Designing a minibinder against a thioredoxin-like protein from Anaeramoeba flamelloides

The binder covers a lysine- and arginine-rich surface near the C-terminal end of the target, a thioredoxin-like protein from Anaeramoeba flamelloides. The patch takes in strands, loops and short helical stretches, with hydrophobic side chains among the charges. All structures and binding effects here are computed estimates that still need testing in the lab.

The target sequence is: MTEFVDLINSIDLKNSECLNSEPNQEITNILKEDEDTNFITSDTDEQLLVNIQFKQKVRVHSIIVRAEGDGTGPQMMKVFQNQFSFGFEEAQSLKPTHKFKLIKRAITEGKLIRFKMVRFSNVGSLHLFFENNLGGGKVTKIKQITVVGVPLETANISKIQSVEEKK

The starting minibinder is: QAEPDLSGFPPEFQALYREAMAEGRAWWATLSPEDRADERLMRRENYDPEDREEFRRLAAENPDPGELLALRDAIIYWGAELLLLRQ

Here is the predicted structure of the unmutated complex.
């Protein structure tokens, strides 16, 4: 029986980024589980673009986006996959693989936002375009992003990697 | 309480559908009225007519284990909507 897991150990943090975040707020602020600094805020306007690179292909089941209930939480999230050099121009012009209108309780309570797994069965990179926020203001704040799914092709992966994934 | 007609689908899918529907009903039953309303809204916002056609195609073929996982998950969340005729 396949079990869905937090894909944090499959994320290539060094090649992941958040565009338009405030200076000194790195993407690891919202991807790592145990950091005491757990947020990113948007810099020049309300939009944020989170580009997540994986170490290997994954199957994505769902995502959790945690945010405050004060109106700075994101509303429209457009999801793309498997893109190179993905920026705001691409996020605004390309058809997303999937889009979500996030509601307040989903982001404040950390509900699973279920993806259509058929469309996300072979993901090398995931691109989350947070187009606006619930309050309509110029600042969007995200506390945590958790990607839930299954890593692919774990057989014949290096012995070091397989040991780390068991724990 | 409309039930889709499964007779045109492979037996393996029919068994999967019944099991996943039971799991879905159990999960939906755990939700408060407020949470259930939120999930229904999010489900509506995420609906795409192409998903119904893709789901039905996969269900009618002999899907591999990964495709079965995707079908099962879709049934848990969407219930009968992917198989019923749309208005």
């Amino acid at each position: 029986m396949t079990e869905f897991v937090d894909l944090i150990n499959s994320i290539d943090l060094k090649n992941s980024e958040c565009l338009n975040s405030e200076p000194n707020q790195e993407i690891t602020n919202i991807l790592k589980e145990d950091e005491d600094t757990n947020f990113i805020t948007s810099d020049t306007d309300e939009q944020l673009l989170v580009n997540i690179q994986f170490k290997q292909k994954v199957r994505v089941h769902s995502i959790i986006v945690r945010a405050e209930g004060d109106g700075t939480g994101p509303q429209m999230m457009k999801v793309f996959q498997n893109q190179f050099s993905f920026g705001f121009e691409e996020a605004q012009s390309l058809k997303p693989t999937h889009k979500f209108k996030l509601i307040k309780r989903a982001i404040t309570e950390g509900k699973l936002i279920r993806f259509k797994m058929v469309r996300f069965s072979n993901v090398g990179s995931l691109h989350l375009f947070f187009e606006n926020n619930l309050g309509g203001g110029k600042v969007t704040k995200i506390k945590q992003i958790t990607v839930v799914g299954v890593p692919l092709e774990t057989a014949n992966i290096s012995k070091i990697q397989s040991v780390e994934e068991k724990k | 309480q409309a039930e889709p007609d499964l007779s045109g689908f492979p037996p393996e899918f029919q068994a999967l559908y019944r099991e996943a529907m039971a799991e879905g009903r159990a999960w939906w039953a755990t939700l408060s009225p407020e949470d259930r309303a939120d999930e229904r809204l999010m489900r509506r916002e995420n609906y795409d007519p192409e998903d119904r056609e893709e789901f039905r195609r996969l269900a009618a073929e002999n899907p591999d284990p990964g495709e079965l996982l995707a079908l099962r998950d879709a049934i848990i969340y969407w219930g009968a909507e992917l198989l019923l005729l749309r208005q």

Each candidate is made from the best design so far, the parent, and compared with it. Residues belong to the binder unless I assign them to the target.

The first candidate, with E45L, E54Y and A74D, is predicted to bind more tightly than the starting design. Ala74 has no steady contact, whereas Asp74, on helix 4, lies against target Lys116 and Met117 and hydrogen bonds to the backbone of target Met117 and Val118. A short carboxylate suits exposed backbone NH groups, so this is a plausible source of the gain, though it is not isolated. Tyr54 adds target Arg119 to the Val118 contact that Glu54 makes, and Leu45 keeps the contact with target Lys101. All three mutations carry forward.

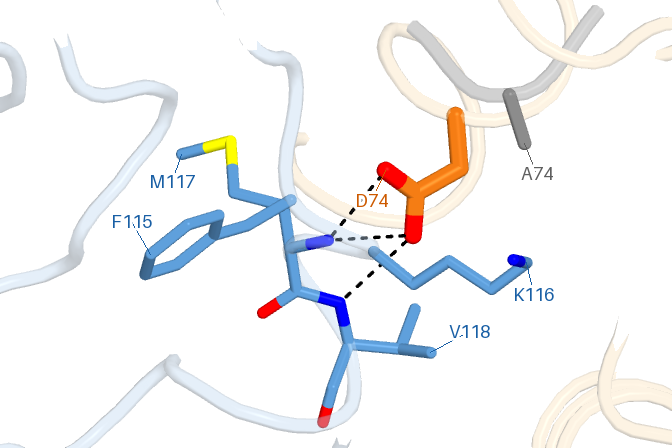
A74D beside target Lys116, Met117 and Val118, with the old side chain gray, the new one orange and target residues blue. In every panel, a dashed line is a polar contact in that particular model; the text goes by what most predictions agree on, which may be fewer bonds.

In this binder, D48N, D51K and Y77F are predicted to reduce binding sharply. No reliable bound structure emerges, so only the old contacts offer clues. Asp48 grazes target His98, Tyr77 rests on target Arg114, and Asp51, on helix 3, forms salt bridges with target Lys116 and Arg119. Putting lysine beside those positive charges is the likeliest problem. The parent stays.

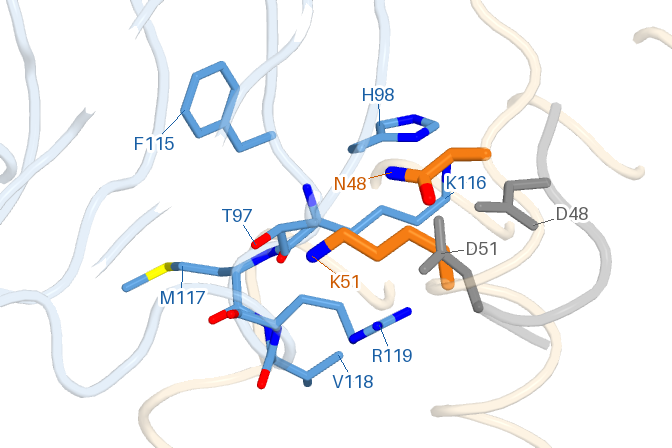
D51K and D48N laid onto the parent's pose, near target His98, Lys116 and Arg119.

Predicted affinity after Y54I stands above the parent's. Tyr54 sits against target Val118 and Arg119, while the smaller isoleucine only brushes them, so local packing does not explain the gain. Asp48 recovers a salt bridge with target Arg119, which may contribute. Ile54 is kept.

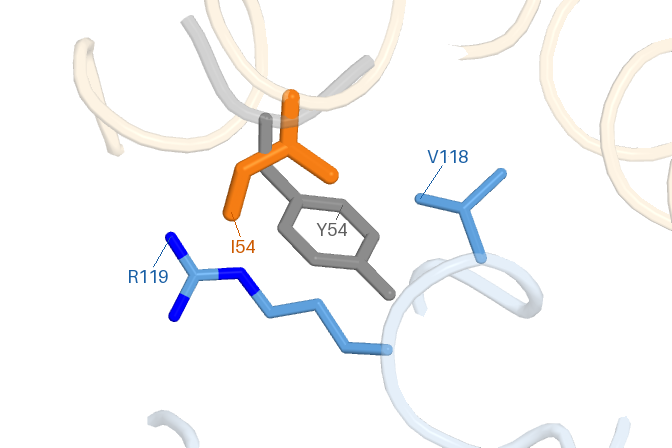
Y54I next to target Val118 and Arg119.

The candidate with D35G, L71I and D74E is expected to bind far less tightly than the parent. Gly35 gives up salt bridges to target Arg105 and Lys111, and Ile71 loses touch with target Val118. Glu74 pairs with target Lys116 but drops the backbone hydrogen bonds, suggesting that one extra methylene misplaces the carboxylate. Any of these losses could matter, and none of the mutations is kept.

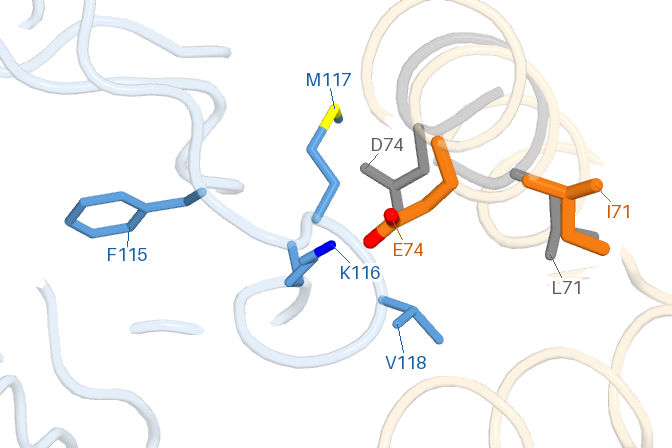
D74E and L71I beside target Lys116, Met117 and Val118.

Together, E39D, G66R, W78Y and L82D reduce predicted binding. Trp78 and Leu82 both lie against target Lys116. Tyr78 keeps that contact and adds a hydrogen bond to the backbone of target Arg114, but Asp82 makes no steady contact despite its complementary charge. Positions 39 and 66 are marginal before and after. Lost hydrophobic cover over the lysine's stem may be the cost, and the parent is unchanged.

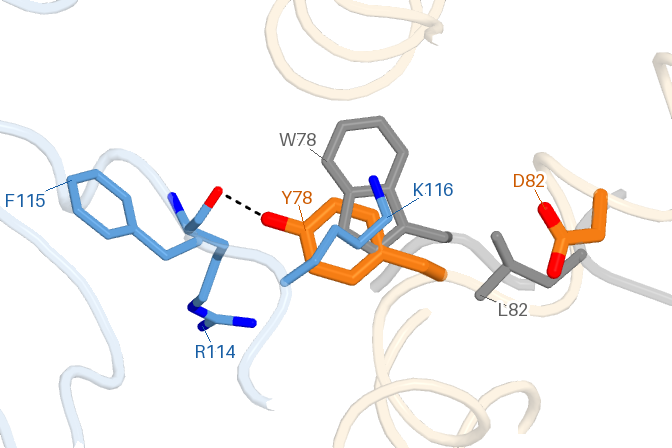
W78Y and L82D near target Arg114, Phe115 and Lys116.

Computed affinity after D35Y, L69K, L71K and D74N falls far below the parent's, and the complex cannot be modelled with confidence. In the parent, Asp35 pairs with target Arg105 and Lys111, Leu69 touches target Thr2, Leu71 touches target Val118, and Asp74 holds the target backbone. Removing two acids and adding two lysines probably suits this basic surface poorly. The set is dropped.

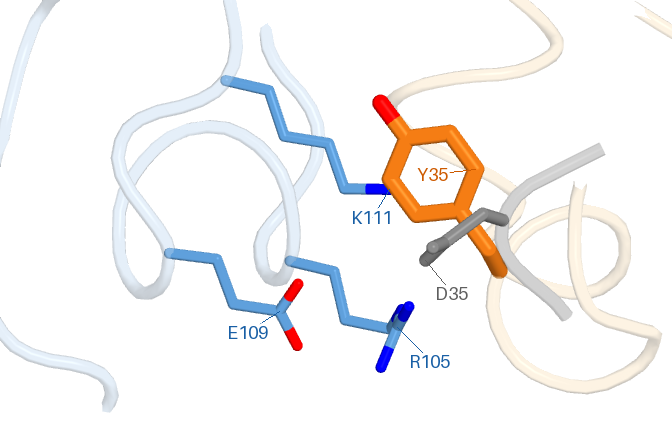
D35Y laid onto the parent's pose, facing target Arg105, Glu109 and Lys111.

With D38L, D51A, I54F and A70I, the binder is predicted to hold the target much more weakly. Again there is no trustworthy pose. The mutations remove the acids that pair with target Arg105 and Lys111 (Asp38) and with target Lys116 and Arg119 (Asp51). They also enlarge the lightly engaged Ile54, and Ala70, where isoleucine might crowd target Met117 and Val118. The parent stands.

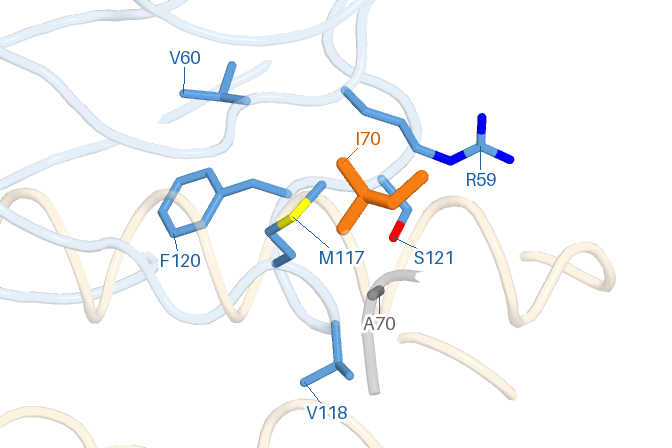
A70I laid onto the parent's pose, near target Met117 and Val118.

In this binder, L58V leaves predicted binding about the same. Leu58, on helix 3, reaches target Val118, and the shorter valine does not. That contact seems dispensable, or is offset by new ones from Asp51 to target His98 and Ile54 to target Arg119. Leu58 stays.

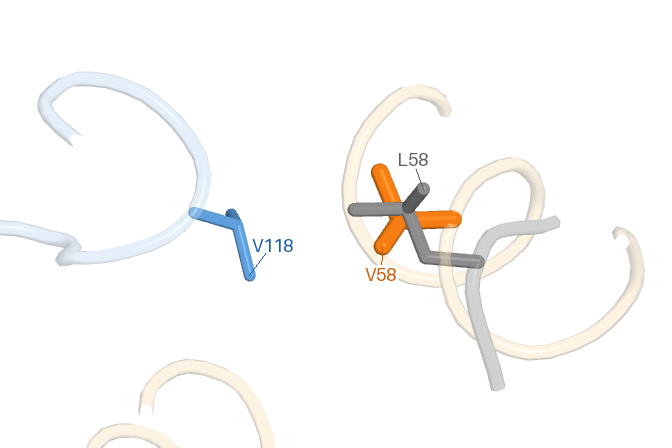
L58V beside target Val118.

Modelled affinity after Y47N, I54Y, A60L and I76A stands above the parent's. Loop residue Tyr47 has no steady contact, but Asn47 hydrogen bonds to target Lys116. Tyr54 again lies against target Val118 and Arg119, and Phe55 gains contact with target Lys116. Positions 60 and 76 stay off the interface. Since isoleucine beat tyrosine at 54 in isolation, I would look first to Asn47 or indirect effects for the gain. All four carry forward.

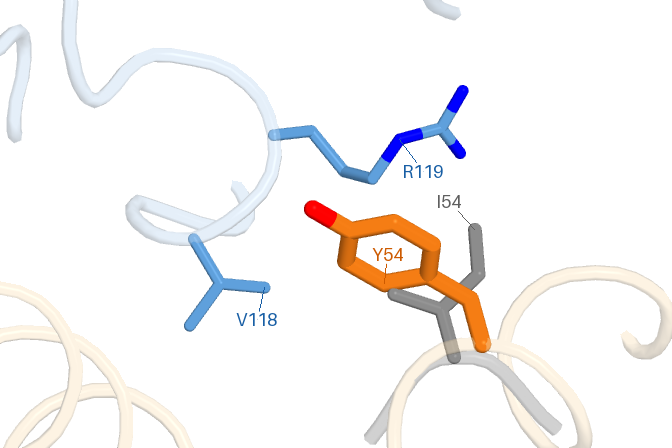
I54Y next to target Val118 and Arg119.

The R40K, D73N and L84F candidate is predicted to bind more tightly than the parent. Asn73 keeps the contacts with target Phe4 and Met117, but loses Asp73's hydrogen bond to target His61 and its salt bridge and backbone hydrogen bond to target Arg114. Positions 40 and 84 have no steady contact in either form. The contacts do not explain the gain, although a neutral amide might be cheaper to bury beside hydrophobic residues. This becomes the parent.

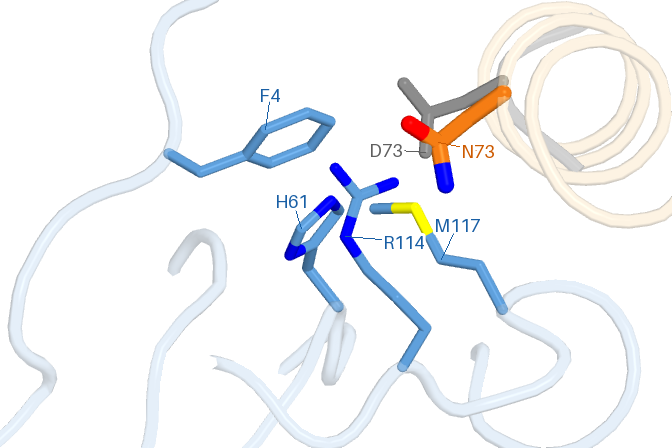
D73N among target Phe4, His61, Arg114 and Met117.

Here L58A, L69F and W78Y are expected to reduce binding. Ala58 barely reaches target Val118, which also loses its contact with Tyr54, and Phe69 meets target Phe4 where Leu69 meets target Thr2. Tyr78 stays on target Lys116 and again bonds to the backbone of target Arg114, without rescuing the set. Thinner packing around target Val118 or loss of the larger indole could be responsible. None is kept.

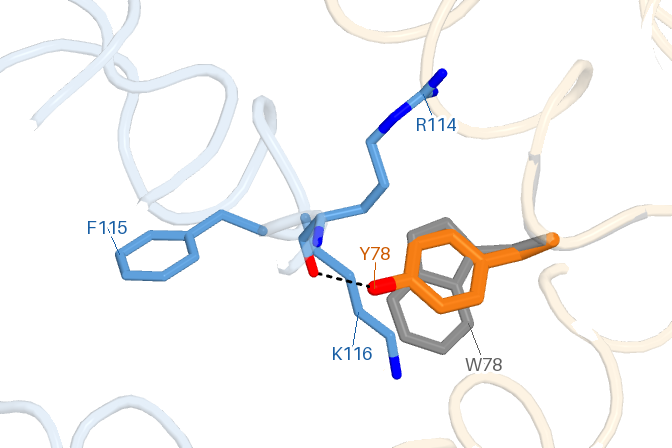
W78Y beside target Arg114, Phe115 and Lys116.

Predicted affinity after M42L, D51N and F55L sits below the parent's. Leu42, on helix 2, keeps methionine's contacts with target Ile103 and Ala106 and adds target Ile113. However, neutral Asn51 forfeits the salt bridges to target Lys116 and Arg119, and Leu55 retains only target Val118, losing phenylalanine's reach to those same basic residues. The lost charge is a reasonable suspect, and the parent stays.

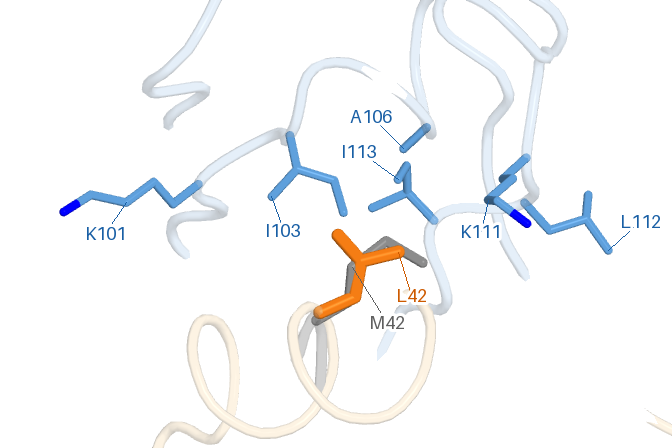
M42L near target Ile103, Ala106 and Ile113.

The candidate carrying Y54I, F55D and D74L is expected to bind far less tightly. Ile54 only grazes target Arg119, and Asp55 trades broad aromatic packing for a salt bridge to target Lys116. Leu74 touches target Val118, but its side chain cannot hydrogen bond to the backbone. Asn47 and Asp48 also lose their hydrogen bonds to target Lys116, so the new salt bridge seems poor compensation. The set is discarded.

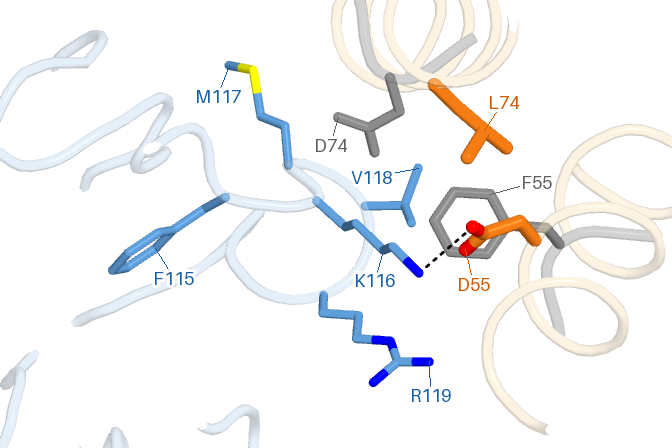
F55D and D74L around target Lys116, Val118 and Arg119.

In this binder, D38N, A70F and D74Q cut predicted binding steeply. Asn38 still touches target Ile103 but has no salt bridges to target Arg105 and Lys111. Phe70 keeps alanine's contacts and adds target Ser121, while Gln74 loses the backbone hydrogen bonds and scarcely meets target Lys116. Losing acids at both ends of the interface probably outweighs any extra packing. The parent is retained.

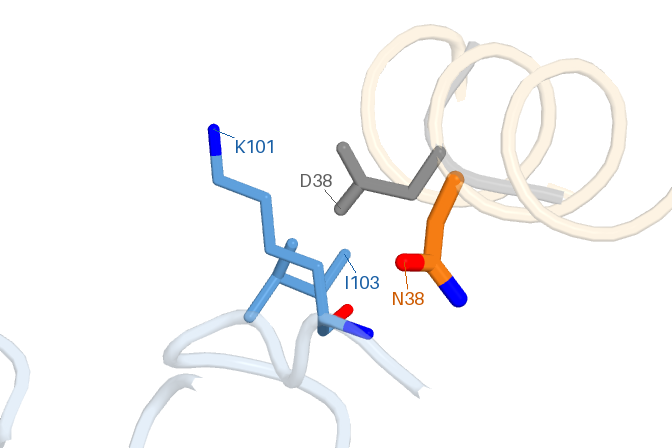
D38N near target Lys101 and Ile103, with the parent laid onto the new pose.

Computed affinity after L45P stands below the parent's. Leu45 only skims target Lys101 and Ile103, and Pro45 rests on target Lys99 instead. Met42 gains a backbone hydrogen bond with target Lys101, while Asp38 loses packing against target Arg105 and Lys111. Proline lacks the backbone NH a helix needs, so it may be distorting helix 2 and shifting how it docks. Leu45 stays.

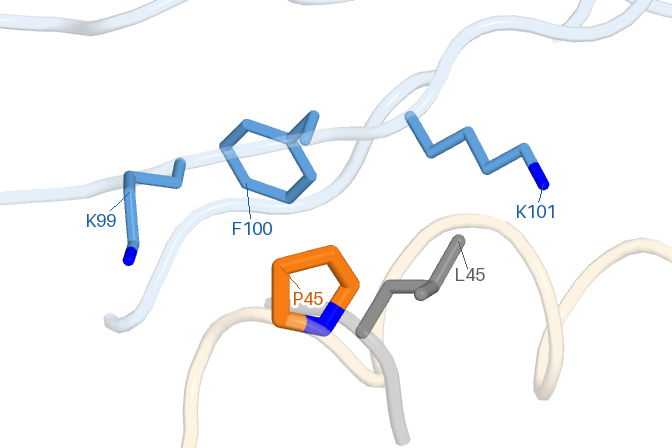
L45P near target Lys99, Phe100 and Lys101, with the parent laid onto the new pose.

With M42L, Y54L, D74L and W78F, the binder is predicted to be far weaker than the parent. Leu42 loses target Ala106 and Leu54 loses target Val118, while Phe78 spreads from target Lys116 onto Arg114 and Phe115. Leu74 again lacks the backbone hydrogen bonds, and those from Asn47 and Asp48 to target Lys116 vanish too. That recurring pattern points toward position 74. Nothing carries forward.

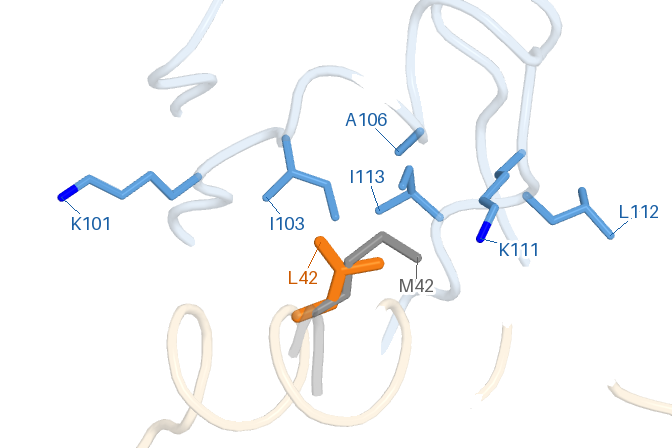
M42L near target Ile103 and Ala106.

Together, E34R, E50A, F55L and L82I hardly alter predicted binding. Arg34 swaps a salt bridge with target Arg105 for one with target Glu109, though it sits close to the positive target Arg105 and Lys111. Ala50 gives up a salt bridge to target Lys95, Leu55 again keeps only target Val118, and Ile82 preserves the contact with target Lys116. These positions appear tolerant, unless the effects cancel. The parent remains.

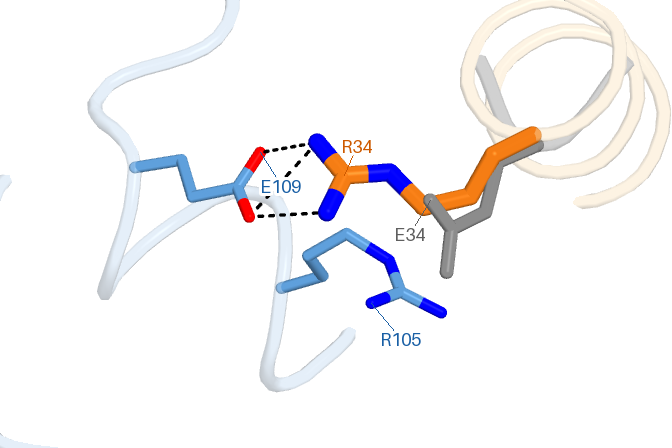
E34R beside target Arg105 and Glu109.

The best design is therefore the tenth candidate, predicted to bind far better than the start and with a confidently modelled interface. It carries R40K, E45L, Y47N, E54Y, A60L, D73N, A74D, I76A and L84F.

Its sequence is: QAEPDLSGFPPEFQALYREAMAEGRAWWATLSPEDRADEKLMRRLNNDPEDREYFRRLALENPDPGELLALRNDIAYWGAELLFLRQ

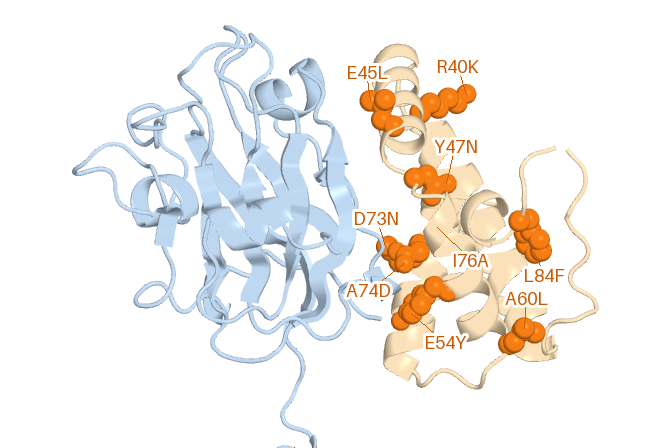
The final complex, with the target pale blue, the binder pale orange and side chains that differ from the start as orange spheres.

The predictions favor a binder that surrounds the target's Lys116 to Arg119 segment with well-placed acids and hydrophobic support. Aspartate at 74 has the strongest case, since it hydrogen bonds to the backbone of target Met117 and Val118, and every candidate replacing it fares far worse, though always alongside other mutations. Asp51 pairs with target Lys116 and Arg119, while Asp35 and Asp38 serve target Arg105 and Lys111.

Around those acids, the favored design has a small alanine at 70, hydrophobic Leu71, Trp78 and Leu82 against target Val118 and Lys116, Met42 against target Ile103, and neutral amides at 47 and 73. Positions 34, 50, 54, 55 and 58 look more forgiving. The models argue against neutralizing or reversing the central aspartates, lengthening the one at 74, putting proline at 45, or trading hydrophobic packing for an acid simply because a target lysine is nearby.